The target is the phosphate regulon transcriptional regulatory protein PhoB, from Gammaproteobacteria.

Target sequence: MASRILVVEDEVAIRDMLCFVLEQHGYECAEADTYQAALEQLGEPYPDLILLDWMFPGGSGIQLLKHLKVDEMLRQIPVVMLTARGEEEDKVRGLENGADDYVTKPFSPKELMARLKSVLRRVNPTSLDDTLEVGKLKLDPVSHRATLEEHPLEMGPTEFKLLHFFMTHPERVYSREQLLNNVWGTNVYVEDRTVDVHIRRLRKALKDHDHLVQTVRGSGYRFSTKL

Starting minibinder sequence: SLPGESEEERRERFILYALLQMKRLEYEGKAKTDAERIRLAMERVRAQYGDELTEAEIEYFVREAMKQFREWRRLKRAREAAQ

Predicted complex (target, then binder):
């Protein structure tokens, strides 16, 4: 699954350029041209990162940042500011109000991608395209292969997607509905107990390491190396 | 150039800036031909970076940006036709 970037920018030419560049580099793009439009995009599925143009009239960027940081779920979404050259006060204000990084316009595509990857790696230390490793468990999203202690694991496509999701989102509890939405998609009508079937199959495929996929009674499931 | 920036990164940065100017011209309803778009984009790049870039560099970056602008315009028109 590609990382989803919410681009908040009022100028259509800049917004189109950003989405064009992001899509060329394998990101999915959501767009907002106002503070209010950005708020409407902040729900499930949540964006993985917000790319925020700071130069909104009336300080809309700072208002959006402050809104994000008061909500327990939204404050977990990293924010990268787009700033104008020579606007040092805006950089300081944004970082003081919880922005994770900034990119000064004009920028190279390479610089933008590097900063996005750096911020995404810090919040989620494993990118969607990188080989994932937890202890002796390795998963390669490109080849669709998983190994445990260098031995291939046999699993179905759904178990692979589920494991991939868990390994990119460790330690967080997900309800059955959240797993359906993130792994099967929001337009798929699948019963909640289908999740339980695939969790059981995934645990079986993990053999001696099935403890990595944990039931949190009354809440759902978690991927964790902690007991 | 910027600290730690490679020559290729520098070229890409200015090409992207030129592309932005071409997109601005499109949304402003200016530049009716490709030649006019190149000329107007060069004027905008020169106005911002003329003290840093040579005319040969400006022409190079703008012509490279035009290749990306044509691709963007093709995709935009295809999307509009499908609506």
């Amino acid at each position: 699954m590609a990382s989803r970037i919410l681009v908040v920018e009022d100028e259509v030419a800049i917004r189109d350029m950003l989405c064009f560049v992001l899509e060329q580099h394998g990101y999915e793009c959501a767009e907002a041209d106002t503070y209010q439009a950005a708020l409407e995009q902040l729900g499930e599925p949540y964006p993985d990162l917000i790319l925020l143009d700071w130069m909104f009239p009336g300080g809309s960027g700072i208002q959006l940042l402050k809104h994000l940081k008061v909500d327990e779920m939204l404050r977990q979404i990293p924010v990268v500011m787009l700033t104008a050259r020579g606007e040092e006060e805006d950089k300081v204000r944004g970082l003081e109000n919880g922005a994770d990084d900034y990119v000064t316009k004009p920028f190279s595509p390479k610089e933008l991608m590097a900063r996005l990857k750096s911020v995404l790696r810090r919040v989620n230390p494993t990118s969607l395209d990188d080989t994932l490793e937890v202890g002796k468990l390795k998963l390669d999203p490109v080849s669709h292969r998983a190994t445990l202690e260098e031995h291939p694991l046999e699993m179905g496509p759904t178990e692979f997607k589920l494991l991939h999701f868990f390994m990119t989102h460790p330690e967080r509890v997900y309800s059955r509905e959240q797993l359906l939405n993130n792994v099967w998609g929001t337009n798929v009508y699948v019963e909640d107990r289908t999740v339980d079937v695939h969790i059981r199959r995934l645990r079986k495929a993990l053999k001696d390491h099935d403890h990595l996929v944990q039931t949190v009674r009354g809440s759902g499931y978690r991927f964790s190396t902690k007991l | 150039s910027l600290p730690g920036e490679s020559e290729e990164e520098r070229r890409e940065r200015f090409i992207l800036y030129a592309l932005l100017q071409m997109k601005r011209l499109e949304y402003e309803g200016k530049a009716k031909t490709d030649a006019e778009r190149i000329r107007l984009a060069m004027e905008r790049v020169r106005a911002q970076y003329g003290d840093e870039l040579t005319e040969a560099e400006i022409e190079y970056f703008v012509r490279e940006a035009m290749k990306q602008f044509r691709e963007w315009r093709r995709l935009k028109r295809a999307r509009e036709a499908a609506q």

All structures and binding effects described here were computed, not measured.

With R24→N on the binder, predicted binding went down against the baseline, meaning the best design so far, which changed only when a variant beat it. In helix 1, R24 had formed a salt bridge with target E11 and touched target A13. The variant could not be placed reliably, but a short, neutral asparagine would presumably lose that bridge.

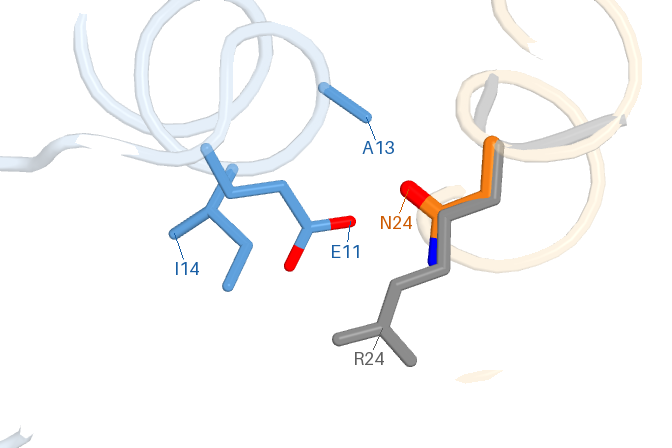
R24→N laid onto the earlier pose near target E11, A13 and I14, with the old side chain gray, the new one orange and target residues blue. The close-ups each come from a single predicted structure, whose polar contacts are dashed; the description keeps to bonds found in a majority of the models.

Once R24→K + Q68→N were made, the modelled interaction was undermined. Q68, in helix 3, had only grazed target F20. Lysine kept the positive charge at position 24, yet no dependable binding mode emerged, and the loss could not be assigned to either edit alone.

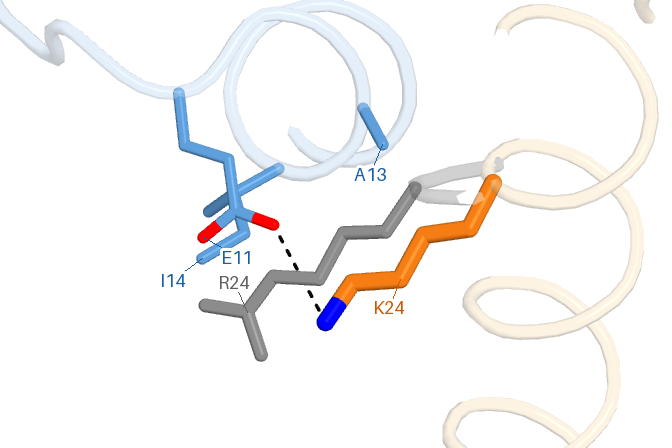
R24→K near target E11, A13 and I14.

The predicted effect of R13→N was reduced target engagement. R13, in helix 1, had lain against the target loop at P106, F107 and S108. The new contacts were uncertain, though asparagine may have been too short to cover that stretch.

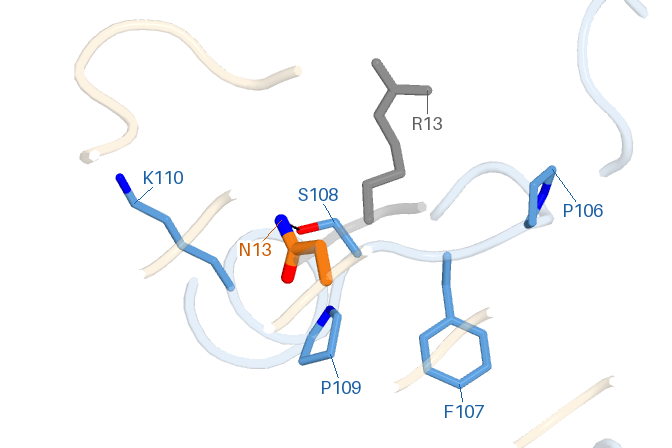
R13→N beside target P106 through K110.

The Y27→H variant was predicted to bind no differently, so tyrosine stayed. At this helix 1 position, histidine preserved the packing against target V12 and A13 and the hydrogen bond to target D16, losing only the packing on D16. A smaller hydrogen-bonding ring apparently sufficed.

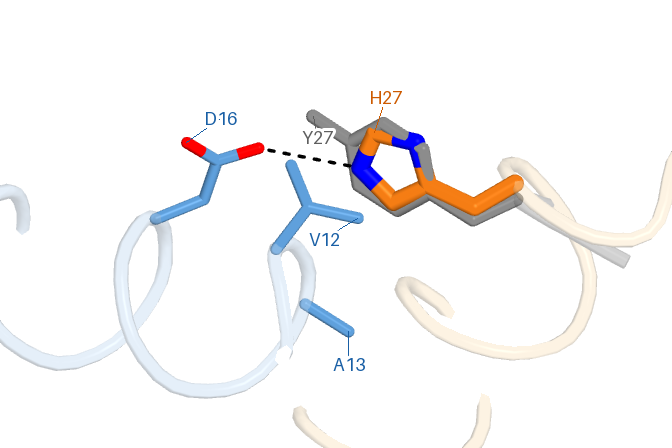
Y27→H with target V12, A13 and D16.

When R13→L + L19→E went into the binder, predicted affinity fell. The pair replaced the arginine on the target loop and put a charge where L19, also in helix 1, had met the nonpolar ring of target F20. Either could have hurt, and the complex was too uncertain to interpret.

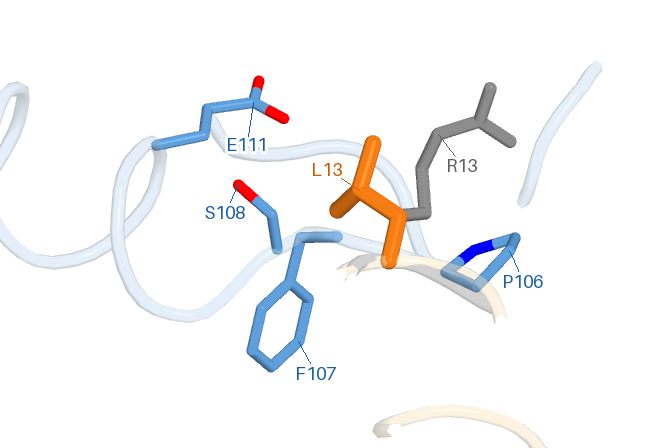
R13→L laid onto the earlier pose near target P106, F107 and S108.

L20→E sent predicted binding below the baseline. L20, in helix 1, had nestled against target A13, I14 and M17. No trustworthy placement was found for the variant, plausibly because burying a carboxylate among nonpolar side chains strips away its water without offering a partner.

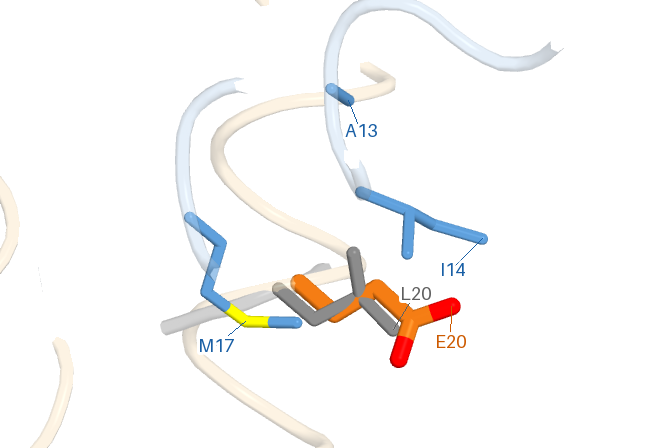
L20→E facing target A13, I14 and M17.

After L16→V, the computed interaction was about as strong as before, and leucine was retained. Valine reached the same target residues from helix 1: M17, F107 and P109. Nearby, binder L19 shifted from target F20 to M17, while binder L20 lost M17, suggesting that the patch could adjust to a smaller hydrophobic residue.

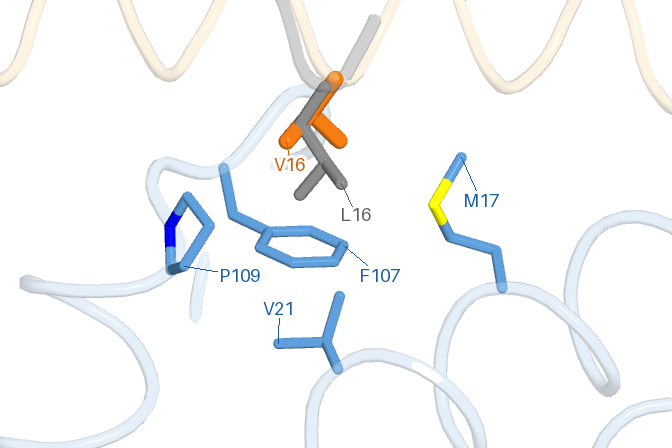
L16→V among target M17, V21, F107 and P109.

E9→K reduced predicted engagement relative to the baseline. E9, in helix 1, had rested against target K110. Reversing its charge probably brought two positive groups together, although the variant gave no reliable structure to confirm this.

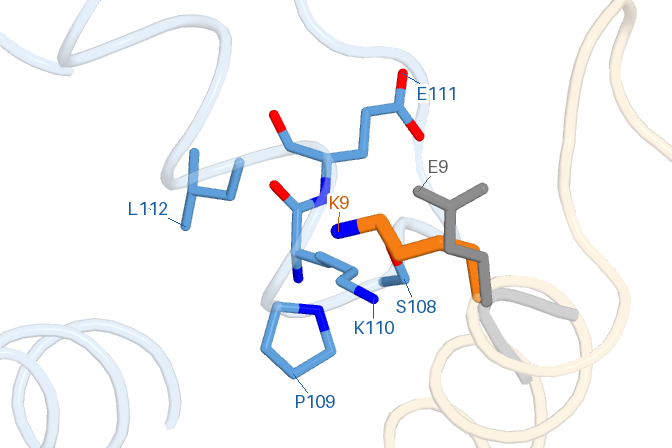
E9→K laid onto the earlier pose near target S108 through L112.

The R13→N + W72→Y variant was predicted to bind worse. W72, in helix 3, had covered target D16 and F20, and the new arrangement was unresolved. Since R13→N had already been unfavorable alone, this revealed little about the smaller ring at position 72.

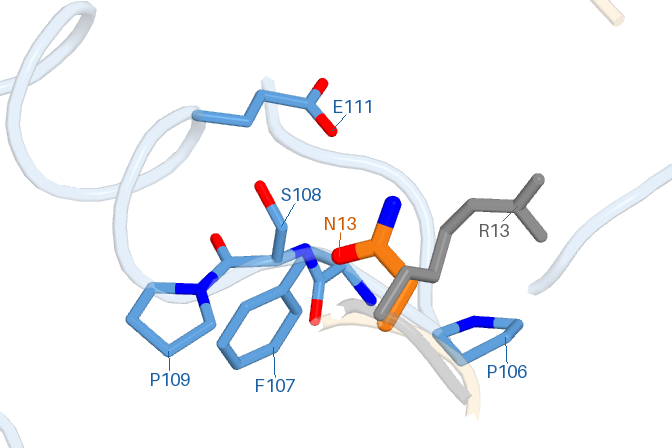
R13→N laid onto the earlier pose near target P106 through P109.

With Y17→T in the binder, predicted affinity rose, making this variant the baseline. Both residues at this helix 1 position merely brushed target P106, so the contacts did not explain the gain.

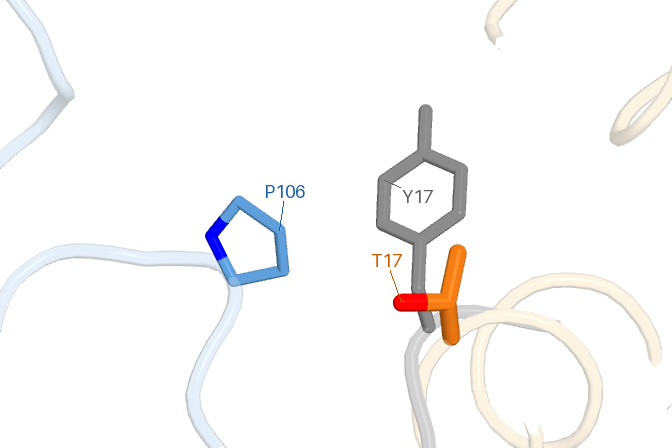
Y17→T beside target P106.

L19→F + L53→A took predicted binding up, and both edits were carried forward. F19 spanned target M17 and F20, where leucine had met only F20, while loop position 53 made no lasting target contact before or after. Elsewhere, binder K23 and E52 gained salt bridges to target D16 and R85, respectively, and binder Y49 settled against target P106. Binder R13 no longer sat near the like charge of target R85, but K23 lost target M17 and binder E71 lost target F20. The broader aromatic side chain may have suited the nonpolar surface, though neither edit was tested alone.

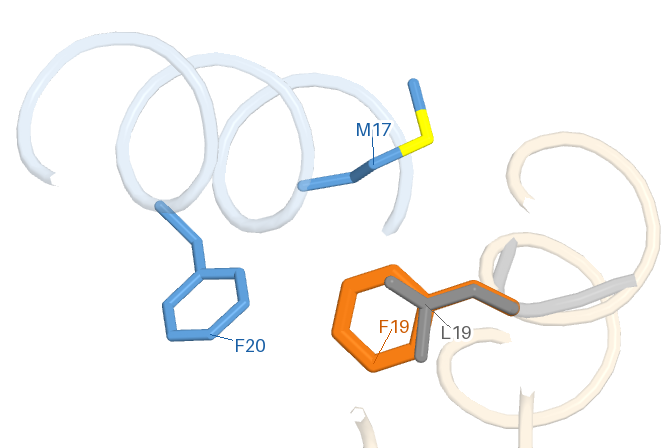
L19→F near target M17 and F20, with the old binder laid onto the new pose.

Once T17→Y was made, the modelled interaction weakened, so threonine stayed. The restored tyrosine had no consistent target contact, whereas threonine had skimmed target P106. The preference for threonine thus held in a second background, still without a clear structural reason.

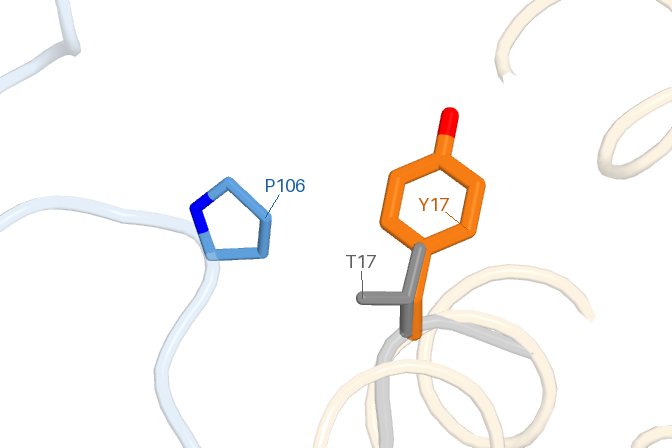
T17→Y beside target P106.

The computed effect of E12→A was weaker engagement. E12, in helix 1, had leaned on target K110, whereas alanine only grazed target S108 and P109. Losing a long side chain, and perhaps its attraction to the lysine, could account for the drop.

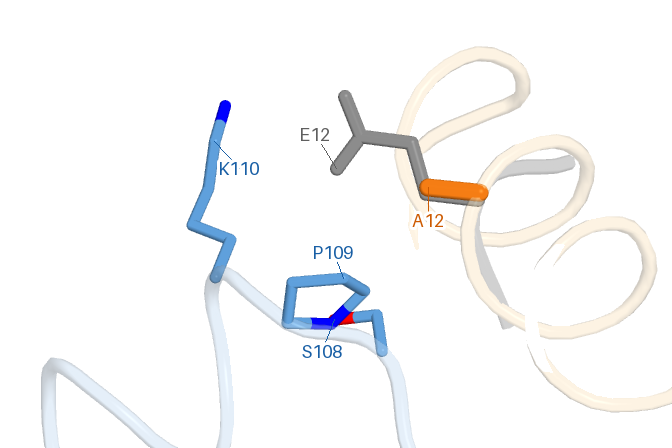
E12→A near target S108, P109 and K110.

The K23→I variant was predicted to bind far better and became the baseline. K23, in helix 1, had touched target A13 and formed a salt bridge with target D16. Isoleucine kept A13 and traded D16 for target M17, while binder E71 and L75 in helix 3 gained contact with target F20. Extending the hydrophobic face seemingly outweighed the salt bridge, a kind of interaction that often yields little when water competes for both charges.

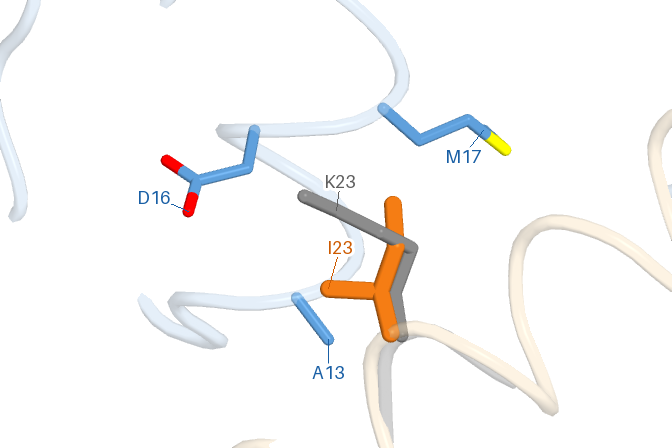
K23→I with target A13, D16 and M17.

When Y49→D was introduced, predicted affinity held, and the edit was not kept. Y49, in helix 2, had lain against target P106, while aspartate found no regular partner. That contact therefore appeared dispensable.

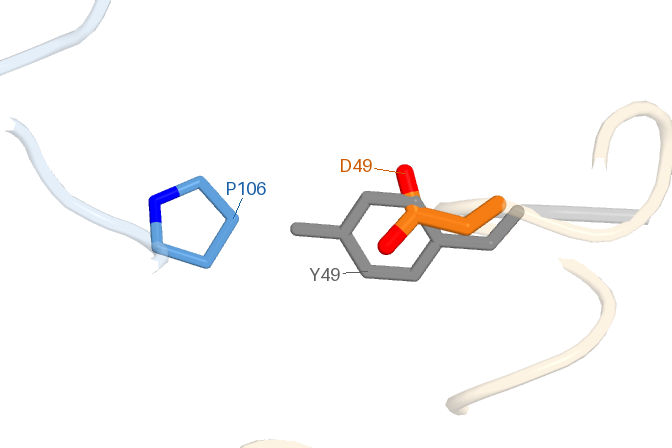
Y49→D near target P106.

With L16→K, predicted binding went far down. Leucine had fitted against target M17, F107 and P109; lysine kept only P109 and picked up target V21. A new salt bridge between binder E8 and target K110 did not compensate. Given the earlier tolerance of valine, the likely problem was a charge entering a hydrophobic site.

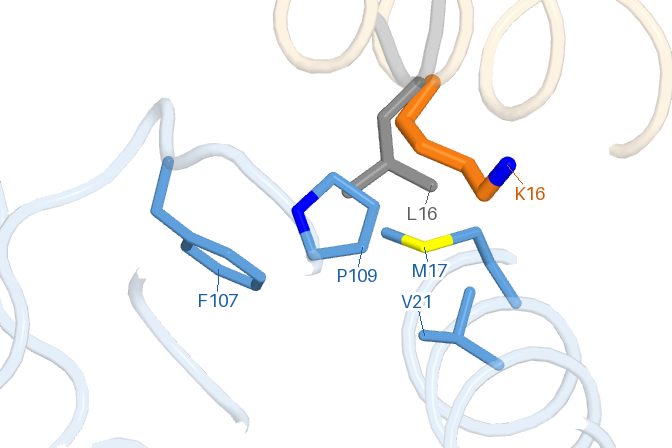
L16→K among target M17, V21, F107 and P109.

After E12→Q + T17→M, the modelled interaction was preserved, leaving the baseline unchanged. In this baseline, both original residues touched the target only lightly. Q12 packed against target P109 and M17 of the binder against target P106, but closer contact brought no net benefit. The pair suggested that neither a charge at 12 nor a small residue at 17 was essential.

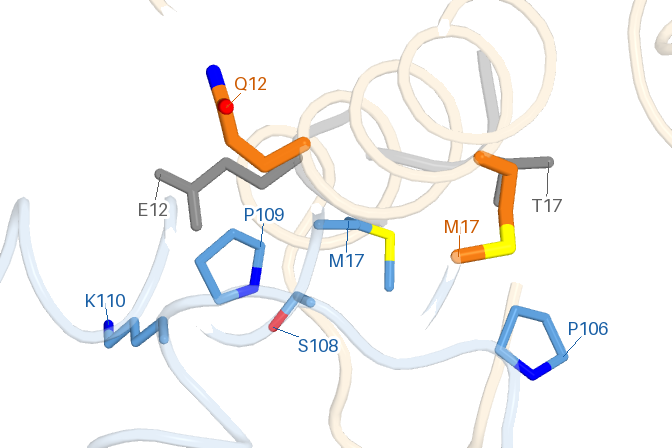
E12→Q + T17→M near target M17, P106, S108, P109 and K110.

L2→H + L16→I left predicted engagement comparable to the baseline, and neither edit was adopted. In a binder loop, H2 formed a hydrogen bond to target R85, where leucine had lacked a stable partner. I16 kept target M17 and F107 but lost P109. Binder E8 gained a salt bridge to target K110 as binder E9 lost contact with it. These small gains and losses may have cancelled.

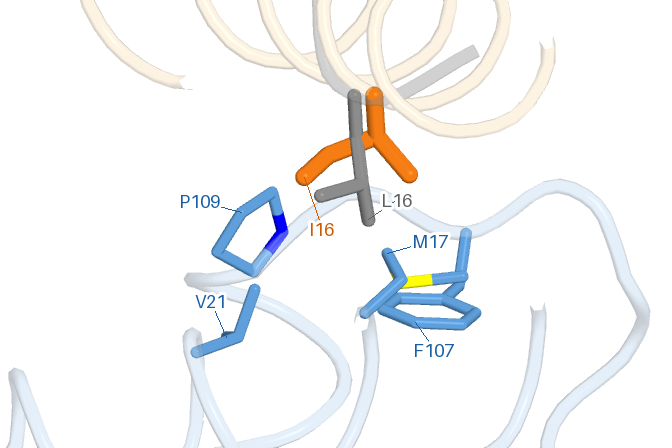
L16→I among target M17, V21, F107 and P109.

The best design overall carried Y17→T + L19→F + K23→I + L53→A. It had a confidently modelled interface and was predicted to bind far better than the start.

Final sequence: SLPGESEEERRERFILTAFLQMIRLEYEGKAKTDAERIRLAMERVRAQYGDEATEAEIEYFVREAMKQFREWRRLKRAREAAQ

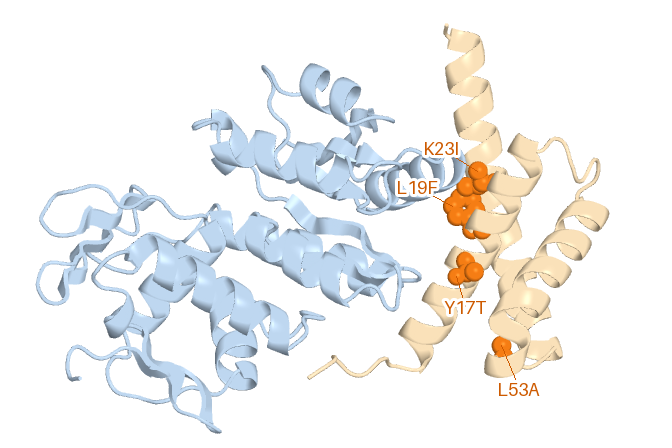
The final complex, with the target pale blue, the binder pale orange and side chains that differ from the start as orange spheres.

Overall, the predictions favored a continuous hydrophobic face on binder helix 1, with L16, F19, L20 and I23 covering target A13, I14, M17, F20, F107 and P109. Position 16 accepted other branched nonpolar residues, and position 23 did much better with isoleucine than with a salt-bridging lysine. Phenylalanine at 19 was favored together with alanine at 53, and threonine beat tyrosine at 17. From helix 3, binder E71, W72 and L75 added cover for target F20, though their individual contributions were untested.

Around that core, the predictions favored keeping binder R24 opposite target E11, R13 along the target's P106 to S108 loop, E9 near target K110, a long polar side chain at 12, and a ring at 27 able to hydrogen-bond to target D16. The changes to avoid were charge in the core at 16 or 20, a positive charge at 9, and short replacements at 12, 13 or 24.